Substitutions in a nanobody against a Pseudomonas aeruginosa DUF6482 family protein

An exposed stretch of β-strands poses a chemical problem: its hydrophobic side chains benefit from being covered, while the charged ones beside them need water or a polar partner. The target here, a DUF6482 family protein from Pseudomonas aeruginosa, presents such a mixed surface.

Target sequence: MNMQDLAGRVQAGHIDALHLVSLEGGIYVLEAQMGGRAYPVEDDLGQPVSLRSVEHARQVLRGLDRVPVSLVS

Starting nanobody (VHH) binder: QVQLQESGGGLVQAGGSLRLSCAASGYISEILFTGWYRQAPGKEREFVAAIYSGGSTLYADSVKGRFTISRDNAKNTVYLQMNSLKPEDTAVYYCAARLVLPRGGPYWGQGTQVTVSS

The two are predicted to dock like this:
């Protein structure tokens, strides 16, 4: 799902959690937990959104405070 | 547990190509993504590429345009096609898988050596 779809699903209460997954080397990806499944959060080109740090992720996720965010390594 | 077996490593001249394979067994329906990592002597392990169960791919900037990750679902095998190889690509390449919770991961293969001579 892309970031816009994610935001809409968060507001609708469909997202159980967000996982920030470390790929090592300062690369992180986001996964949305929905209906017992994990979905990669993607950009408009369909590529997984990649993040440089936990702080970068916090900035990107501003406004999605309704959902718990966990760091998963 | 999921088990991963890498193959396809070897010695190749700069500018050459290799294809790495990662064959998966056990809990394969639970794999969320499969990735390739590499570790050169004296360096930290670094991310190379990943493919998600839905088909989405991600590449490190250093390999974009040269490496391609793909999957054959019938064989439960993930491939890394490495083109235009450089001496800097010399490393042990590891396959890793992350499963859906609760098993999670990561689960690692044993690694395969890739050596690119100038």
């Amino acid at each position: 799902m892309n970031m816009q779809d994610l935001a809409g699903r968060v507001q609708a209460g469909h997202i159980d959690a967000l996982h920030l997954v470390s790929l090592e080397g300062g690369i992180y990806v986001l996964e949305a937990q929905m209906g017992g499944r994990a979905y990669p959060v993607e950009d408009d080109l369909g590529q997984p959104v990649s993040l440089r740090s936990v702080e970068h992720a916090r900035q990107v996720l501003r406004g999605l405070d309704r959902v718990p965010v966990s760091l998963v390594s | 547990q999921v088990q991963l077996q890498e193959s396809g490593g070897g010695l190749v001249q700069a500018g050459g190509s290799l294809r790495l394979s990662c064959a998966a067994s056990g809990y394969i329906s639970e794999i969320l993504f499969t990735g390739w990592y590499r570790q050169a002597p004296g360096k930290e392990r670094e991310f190379v590429a990943a493919i998600y169960s839905g088909g989405s791919t991600l590449y490190a900037d250093s390999v974009k345009g040269r490496f391609t990750i793909s999957r054959d679902n019938a064989k439960n095998t993930v491939y890394l096609q490495m083109n235009s190889l450089k001496p800097e690509d010399t490393a042990v390449y590891y396959c890793a898988a992350r499963l859906v919770l609760p098993r999670g991961g990561p689960y690692w293969g044993q690694g395969t050596q890739v050596t690119v001579s100038s």

Every structure and every effect on binding below is computed, not measured. Numbering is sequential along each chain and follows no antibody scheme. Each round alters the reference, meaning the best design so far, and substitutions are carried forward only where stated.

1. Estimate whether Thr57Ala in CDR2 with Arg98Tyr in CDR3 improves, impairs or maintains binding. Prediction: it likely impairs binding. The binder loses a small hydroxyl side chain and trades a positive charge for an aromatic ring. Neither the starting design nor this variant can be placed reliably on the target, so contacts cannot explain the difference.

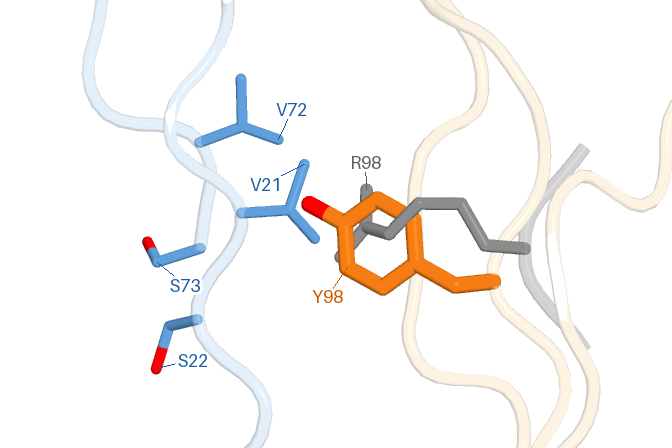
Arg98Tyr near target Val21, Ser22, Val72 and Ser73, with the old side chain gray, the new one orange and target residues blue. Dashes in these pictures mark polar contacts in a single prediction; a bond that most other predictions lack is treated as absent in the text.

2. Do Arg98Gln and Leu101Ile disrupt the binder's association with the target? Prediction: no, association is promoted. A defined pose emerges, in which Gln98 grazes target Val21 and Glu31, and Ile101 grazes target Gly36. Such light contacts do not reveal whether removing the charge or moving the side-chain branch helps. Both CDR3 substitutions enter the reference.

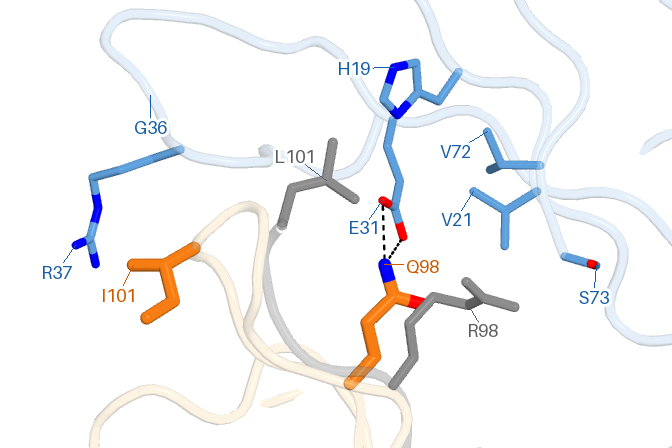
Arg98Gln and Leu101Ile with target Val21, Glu31, Gly36 and neighbours.

3. Claim: the variant with Thr57Ile, Leu58Gly, Tyr59Phe and Ile101Gly binds about as well as the reference. True or false? Prediction: false; it binds far worse. In the reference, Leu58 rests against target Ser50, Thr57 and Ile101 make only light contacts, and Tyr59 makes no lasting one. The variant has no dependable pose, perhaps because two glycines remove hydrophobic surface and loosen CDR2 and CDR3.

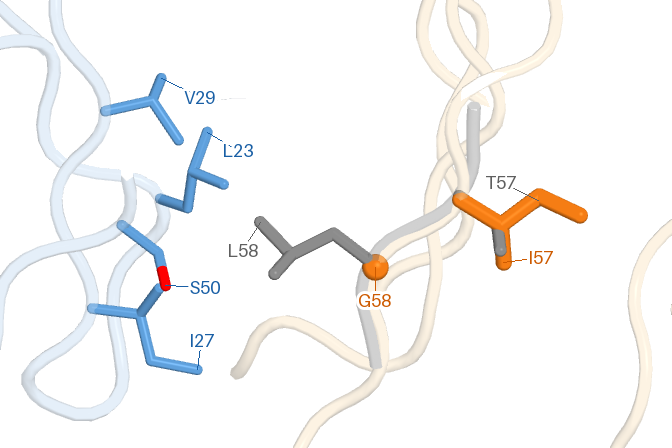
Leu58Gly and Thr57Ile overlaid on the reference pose, with target Leu23, Ile27, Val29 and Ser50.

4. What happens to affinity when Tyr52Leu and Leu58Phe are introduced into CDR2? Prediction: affinity falls sharply. Tyr52 lies against target Pro40 and Pro48, and aromatic faces generally pair well with proline rings. Leucine cannot offer that flat face, while phenylalanine adds bulk near target Ser50. Either could explain why the pose becomes uncertain.

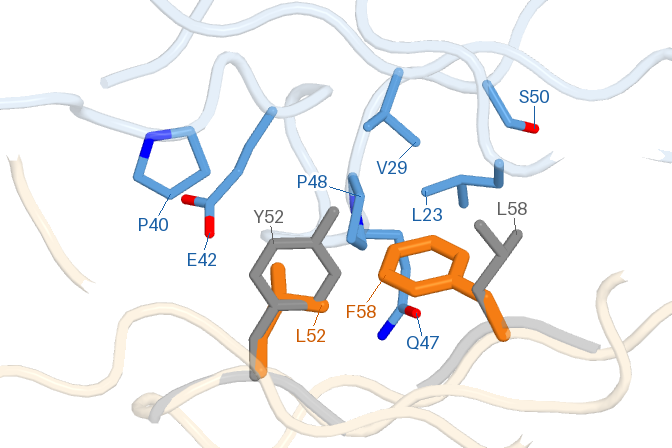
Leu58Phe and Tyr52Leu overlaid on the reference pose, with target Leu23, Pro40, Pro48 and Ser50.

5. You need a binder at least as good as the reference. Does Leu32Asn with Pro102Thr clear that bar? Prediction: no, it falls short. Leu32 in CDR1 covers target Glu31 and Pro40, and Pro102 meets target Gly36. The variant lacks a reliable pose, possibly because it gives up a nonpolar contact and a proline that restrains CDR3.

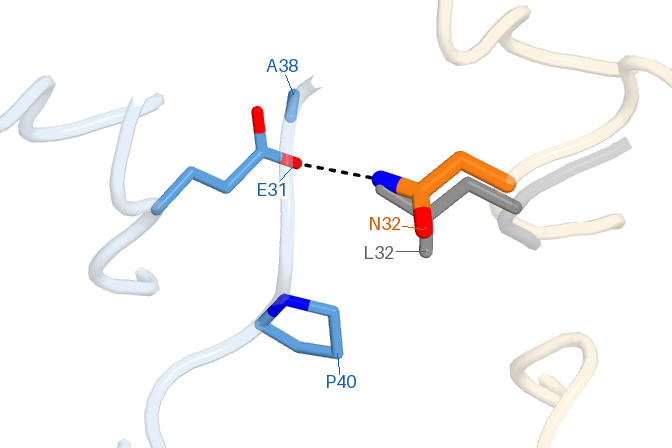
Leu32Asn with target Glu31, Ala38 and Pro40.

6. What's the verdict on Ser56Asp, Thr57Leu, Leu58Phe and Ile101Leu? Prediction: unfavourable, with much weaker binding. The three original CDR2 residues line the target loop bearing Gln47, Pro48 and Ser50. Aspartate may be repelled by nearby target Glu42, but with four substitutions and no clear pose, the cause stays open.

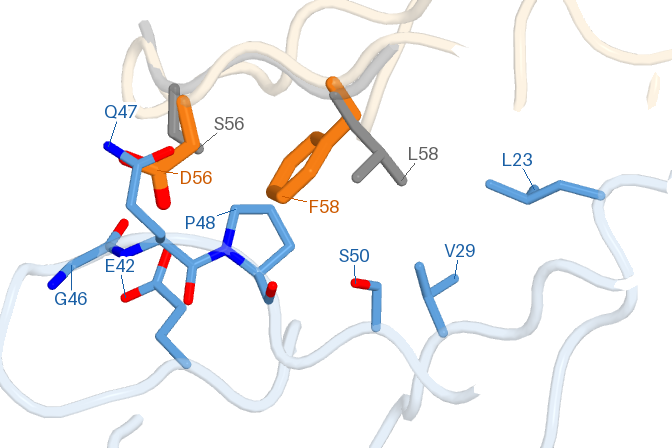
Leu58Phe and Ser56Asp overlaid on the reference pose, with target Leu23, Glu42, Pro48 and Ser50.

7. Estimate whether Phe33Tyr with Ser56Thr improves, impairs or maintains binding. Prediction: it likely impairs binding severely. Phe33 sits against target Leu23, and Ser56 against target Pro48. Adding just a hydroxyl and a methyl group leaves the binder without a settled position. The hydroxyl may suit a hydrophobic neighbour poorly, or the methyl may crowd the CDR2 turn.

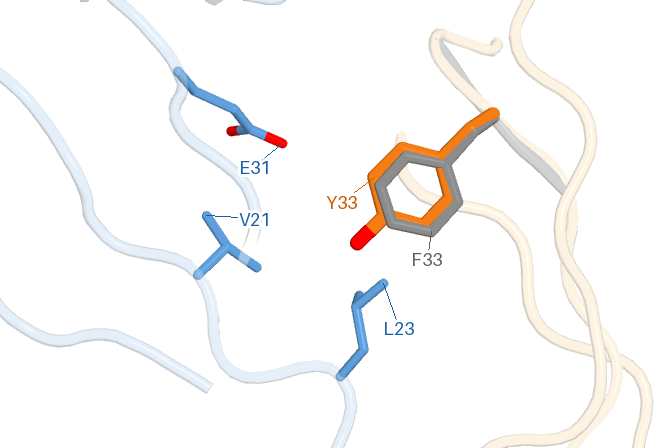
Phe33Tyr overlaid on the reference pose, with target Val21, Leu23 and Glu31.

8. Do Glu30Lys, Ser56Pro, Leu58Met and Val100Gly disrupt association? Prediction: yes, it is strongly disrupted. Glu30 forms a salt bridge with target Arg37, which lysine would be expected to repel. Val100 shares a backbone hydrogen bond with target Ala38, which a flexible glycine might hold less steadily. The residues facing target Pro48 and Ser50 change too, and no trustworthy pose remains.

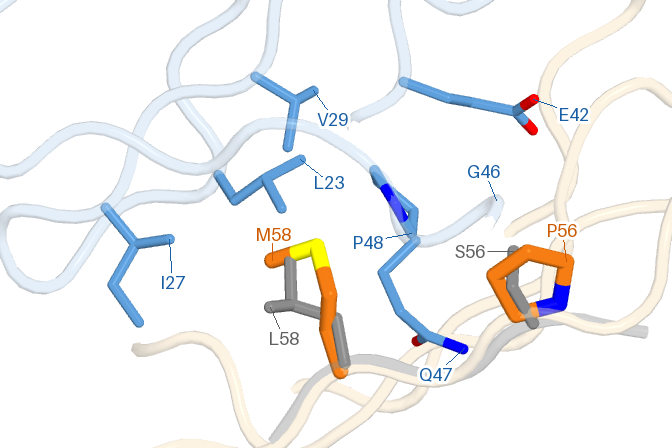
Leu58Met and Ser56Pro overlaid on the reference pose, with target Leu23, Val29, Glu42 and Pro48.

9. Claim: Glu30Leu, Leu32Ile, Phe33Tyr and Leu58Phe together leave binding about the same. True or false? Prediction: false; the variant binds far worse. Leucine cannot keep the salt bridge to target Arg37, and the side chains meeting target Glu31, Pro40, Leu23 and Ser50 are reshaped at once. The pose is unresolved, and no single substitution can be blamed.

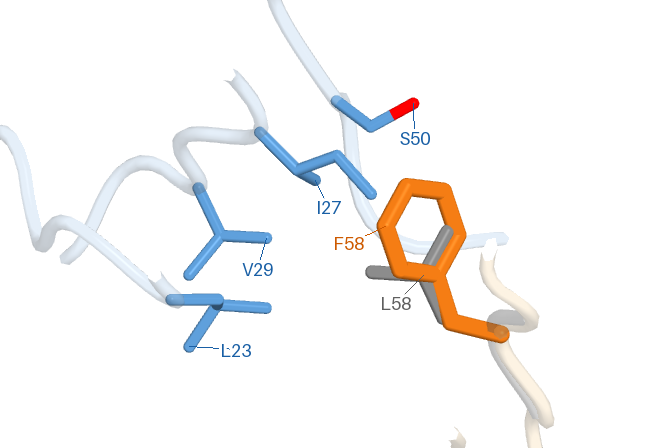
Leu58Phe overlaid on the reference pose, with target Leu23, Ile27, Val29 and Ser50.

10. What happens to affinity with Ser56Thr and Val100Gln? Prediction: affinity falls. Glutamine could in principle keep the backbone bond to target Ala38, although valine better favours an extended chain. Threonine again enlarges the side chain beside target Pro48, and again the pose is uncertain. Space there may be limited, but Ser56Thr is never tested alone.

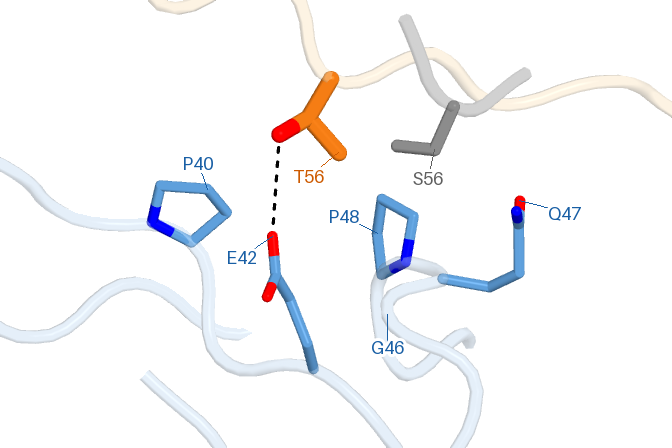
Ser56Thr with target Pro40, Glu42, Gly46, Gln47 and Pro48.

11. Does the variant with Thr57Ala and Gln98Arg at least match the reference? Prediction: yes, and it far surpasses it. Where Gln98 only grazes target Glu31, Arg98 forms a salt bridge. Tyr52 also gains a hydrogen bond and packing with that glutamate, plausibly compensating it for lost water. Ala57 brushes target Pro48, Leu32 exchanges target Pro40 for Ala38, and Pro102 loses its packing against target Gly36. Both substitutions are kept. The starting design also has Arg98, so arginine alone is insufficient; it appears to need Ala57, Ile101 or both.

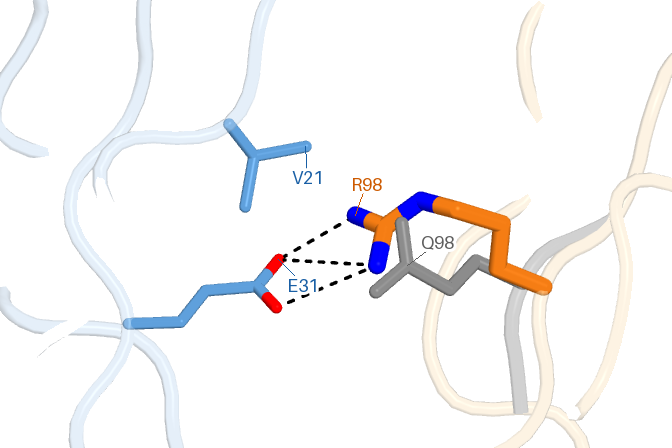
Gln98Arg with target Val21 and Glu31.

12. What's the verdict on Arg103Tyr and Gly104Ser in CDR3? Prediction: neutral, with binding about unchanged. Neither original residue holds a contact with the target. Tyr103 hydrogen-bonds to target His19 and lies against it and Val72, while Ser104 stays unengaged. The added contacts bring no clear gain, so the reference stands.

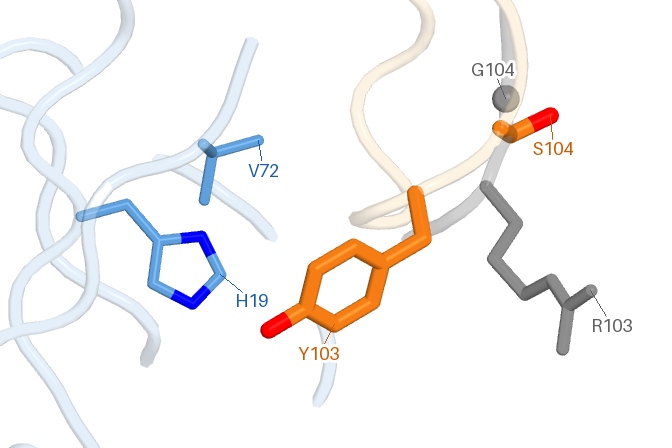
Arg103Tyr and Gly104Ser with target His19 and Val72.

13. Estimate the effect on binding of Tyr52Gly, Ser56Ala, Val100Leu and Ile101Thr. Prediction: they likely impair it greatly. Glycine removes the ring spanning target Glu31, Pro40 and Pro48, and alanine removes the hydroxyl of Ser56, which now hydrogen-bonds to target Glu42. These losses may explain the undefined pose, although the CDR3 changes beside target Gly36, Arg37 and Ala38 could contribute.

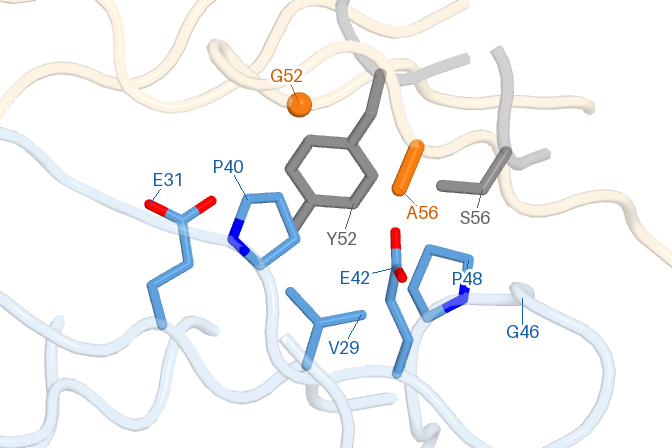
Ser56Ala and Tyr52Gly with target Glu31, Pro40, Glu42 and Pro48.

14. Do Ser29Asp, Glu30Ser, Ala57Thr and Arg103Leu disrupt association? Prediction: yes, severely. The binder still docks, but Ser30 cannot form the salt bridge to target Arg37, and Tyr52 loses its hold on target Glu31. Leu32 moves from target Ala38 to Glu31 and Pro40, and Arg98 gains packing against target Val21. Binder positions 29 and 103 make no stable contact before or after, so suspicion falls on positions 30 and 57.

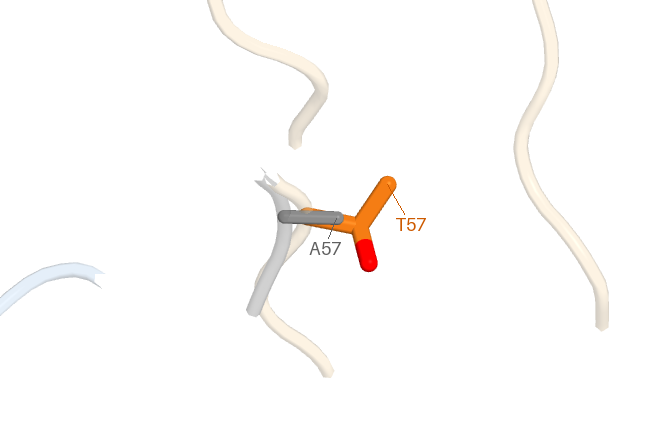
Ala57Thr, with no target residue close enough to be drawn.

15. Claim: the variant with Leu32Ile and Tyr52Glu and the reference bind about equally. True or false? Prediction: false; the variant binds far worse. A carboxylate replaces the tyrosine that hydrogen-bonds to target Glu31, probably setting like charges together while uncovering two target prolines. Isoleucine also alters the shape offered to target Ala38. No convincing pose results.

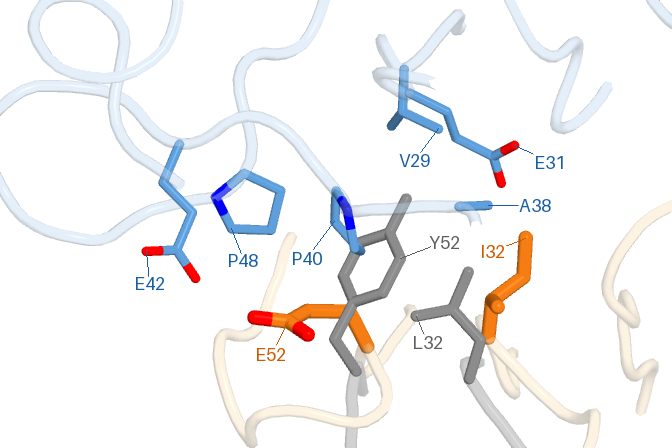
Tyr52Glu and Leu32Ile with target Glu31, Ala38, Pro40 and Pro48.

16. What happens to affinity with Leu32Tyr, Phe33Leu, Leu58Phe and Ile101Phe? Prediction: affinity falls steeply. Tyr32 adds a hydrogen bond to target Glu31, and Phe58 reaches target Val29 as well as Leu23 and Pro48. Leu33 only skims target Leu23, and Phe101 stays marginal at target Gly36. The pose shifts, with Arg98 reaching target Val21 and the Ser73 backbone. These contacts do not explain the loss, though three new rings may force a poorer overall fit.

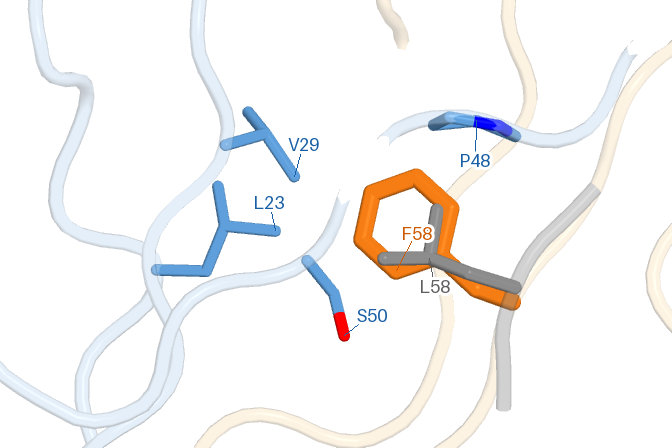
Leu58Phe with target Leu23, Val29, Pro48 and Ser50.

17. You need a binder no worse than the reference. Do Ser29Asp, Phe33Leu, Arg103Tyr and Gly104Ser deliver one? Prediction: yes, and the variant surpasses it. Tyr103 settles against target His19 and Val72, while Asp29 and Ser104 make no lasting contact. Leu33 touches target Leu23 more lightly than phenylalanine does, and the binder's framework Tyr37 now meets target Leu23 and Glu24, hydrogen-bonding to the Leu23 backbone. The CDR3 pair is neutral in round 12, so the smaller Leu33 may help by letting the framework approach, though its effect is not isolated. All four substitutions are carried forward.

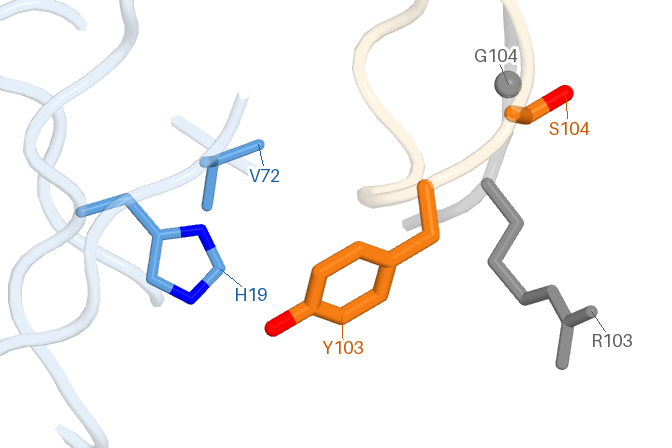
Arg103Tyr and Gly104Ser beside target His19 and Val72.

18. What's the verdict on Leu33Glu, Tyr52Phe, Leu58Asn and Tyr103Arg? Prediction: unfavourable, with far weaker binding. Leu58 covers target Leu23, Val29 and Pro48, with Leu33 at the edge of this hydrophobic patch, where polar replacements probably fit badly. Phenylalanine lacks the hydroxyl for target Glu31, and the ring against target His19 and Val72 goes too. The variant cannot be placed reliably.

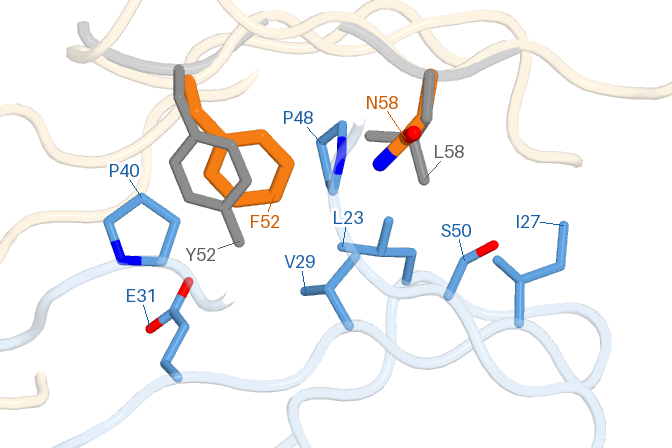
Tyr52Phe and Leu58Asn overlaid on the reference pose, with target Leu23, Val29, Glu31, Pro40 and Pro48.

19. Estimate whether Leu32Val, Tyr52Val, Ser56His and Arg98Trp improve, impair or maintain binding. Prediction: they likely impair it heavily. The hydrogen-bond partners of target Glu31 and Glu42 are both replaced, the side chain on target Ala38 shortens, and a bulky ring replaces the arginine beside target Val21. No firm pose survives, plausibly because both shape and polarity are mismatched.

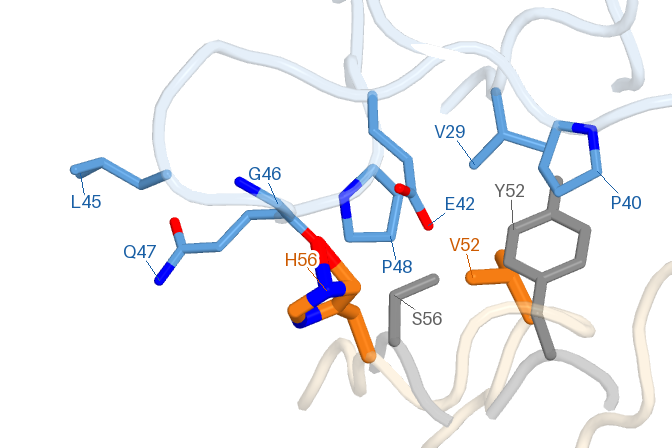
Ser56His and Tyr52Val with target Val29, Pro40, Glu42 and Pro48.

The best design overall comes from round 17 and is predicted to bind far better than the start, with a confidently modelled interface. It carries Ser29Asp, Phe33Leu, Thr57Ala, Leu101Ile, Arg103Tyr and Gly104Ser.

Final sequence: QVQLQESGGGLVQAGGSLRLSCAASGYIDEILLTGWYRQAPGKEREFVAAIYSGGSALYADSVKGRFTISRDNAKNTVYLQMNSLKPEDTAVYYCAARLVIPYSGPYWGQGTQVTVSS

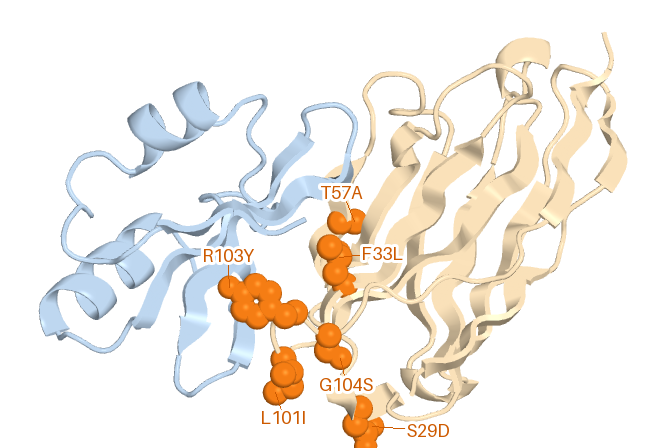
The whole final complex, with the target pale blue, the binder pale orange and side chains that differ from the start as orange spheres.

The predictions favour a binder that covers this target's hydrophobic patches while giving its charged residues partners. In CDR2, that means tyrosine at 52 for target Glu31, Pro40 and Pro48, a small hydrogen-bonding serine at 56 for target Glu42, alanine at 57, and leucine at 58 for target Leu23, Val29 and Pro48. In CDR1, they favour an acidic residue at 30 opposite target Arg37, leucine at 32 against target Ala38, and a nonpolar side chain at 33.

In CDR3, the favoured design pairs the Val100 backbone with target Ala38, sets Pro102 and Tyr103 against target His19, and keeps Arg98, whose final contact is packing against target Val21. The framework contributes as well: Tyr37 and Phe47 cover target Leu23, and Arg45 forms a salt bridge with target Glu24.

The predictions argue against replacing binder Tyr52 or Val100, removing the negative charge at 30, enlarging Ser56, or exchanging Leu58 for glycine, a ring or a polar group. Because every round combines substitutions, these preferences are inferences, and extra contacts alone do not guarantee better predicted binding.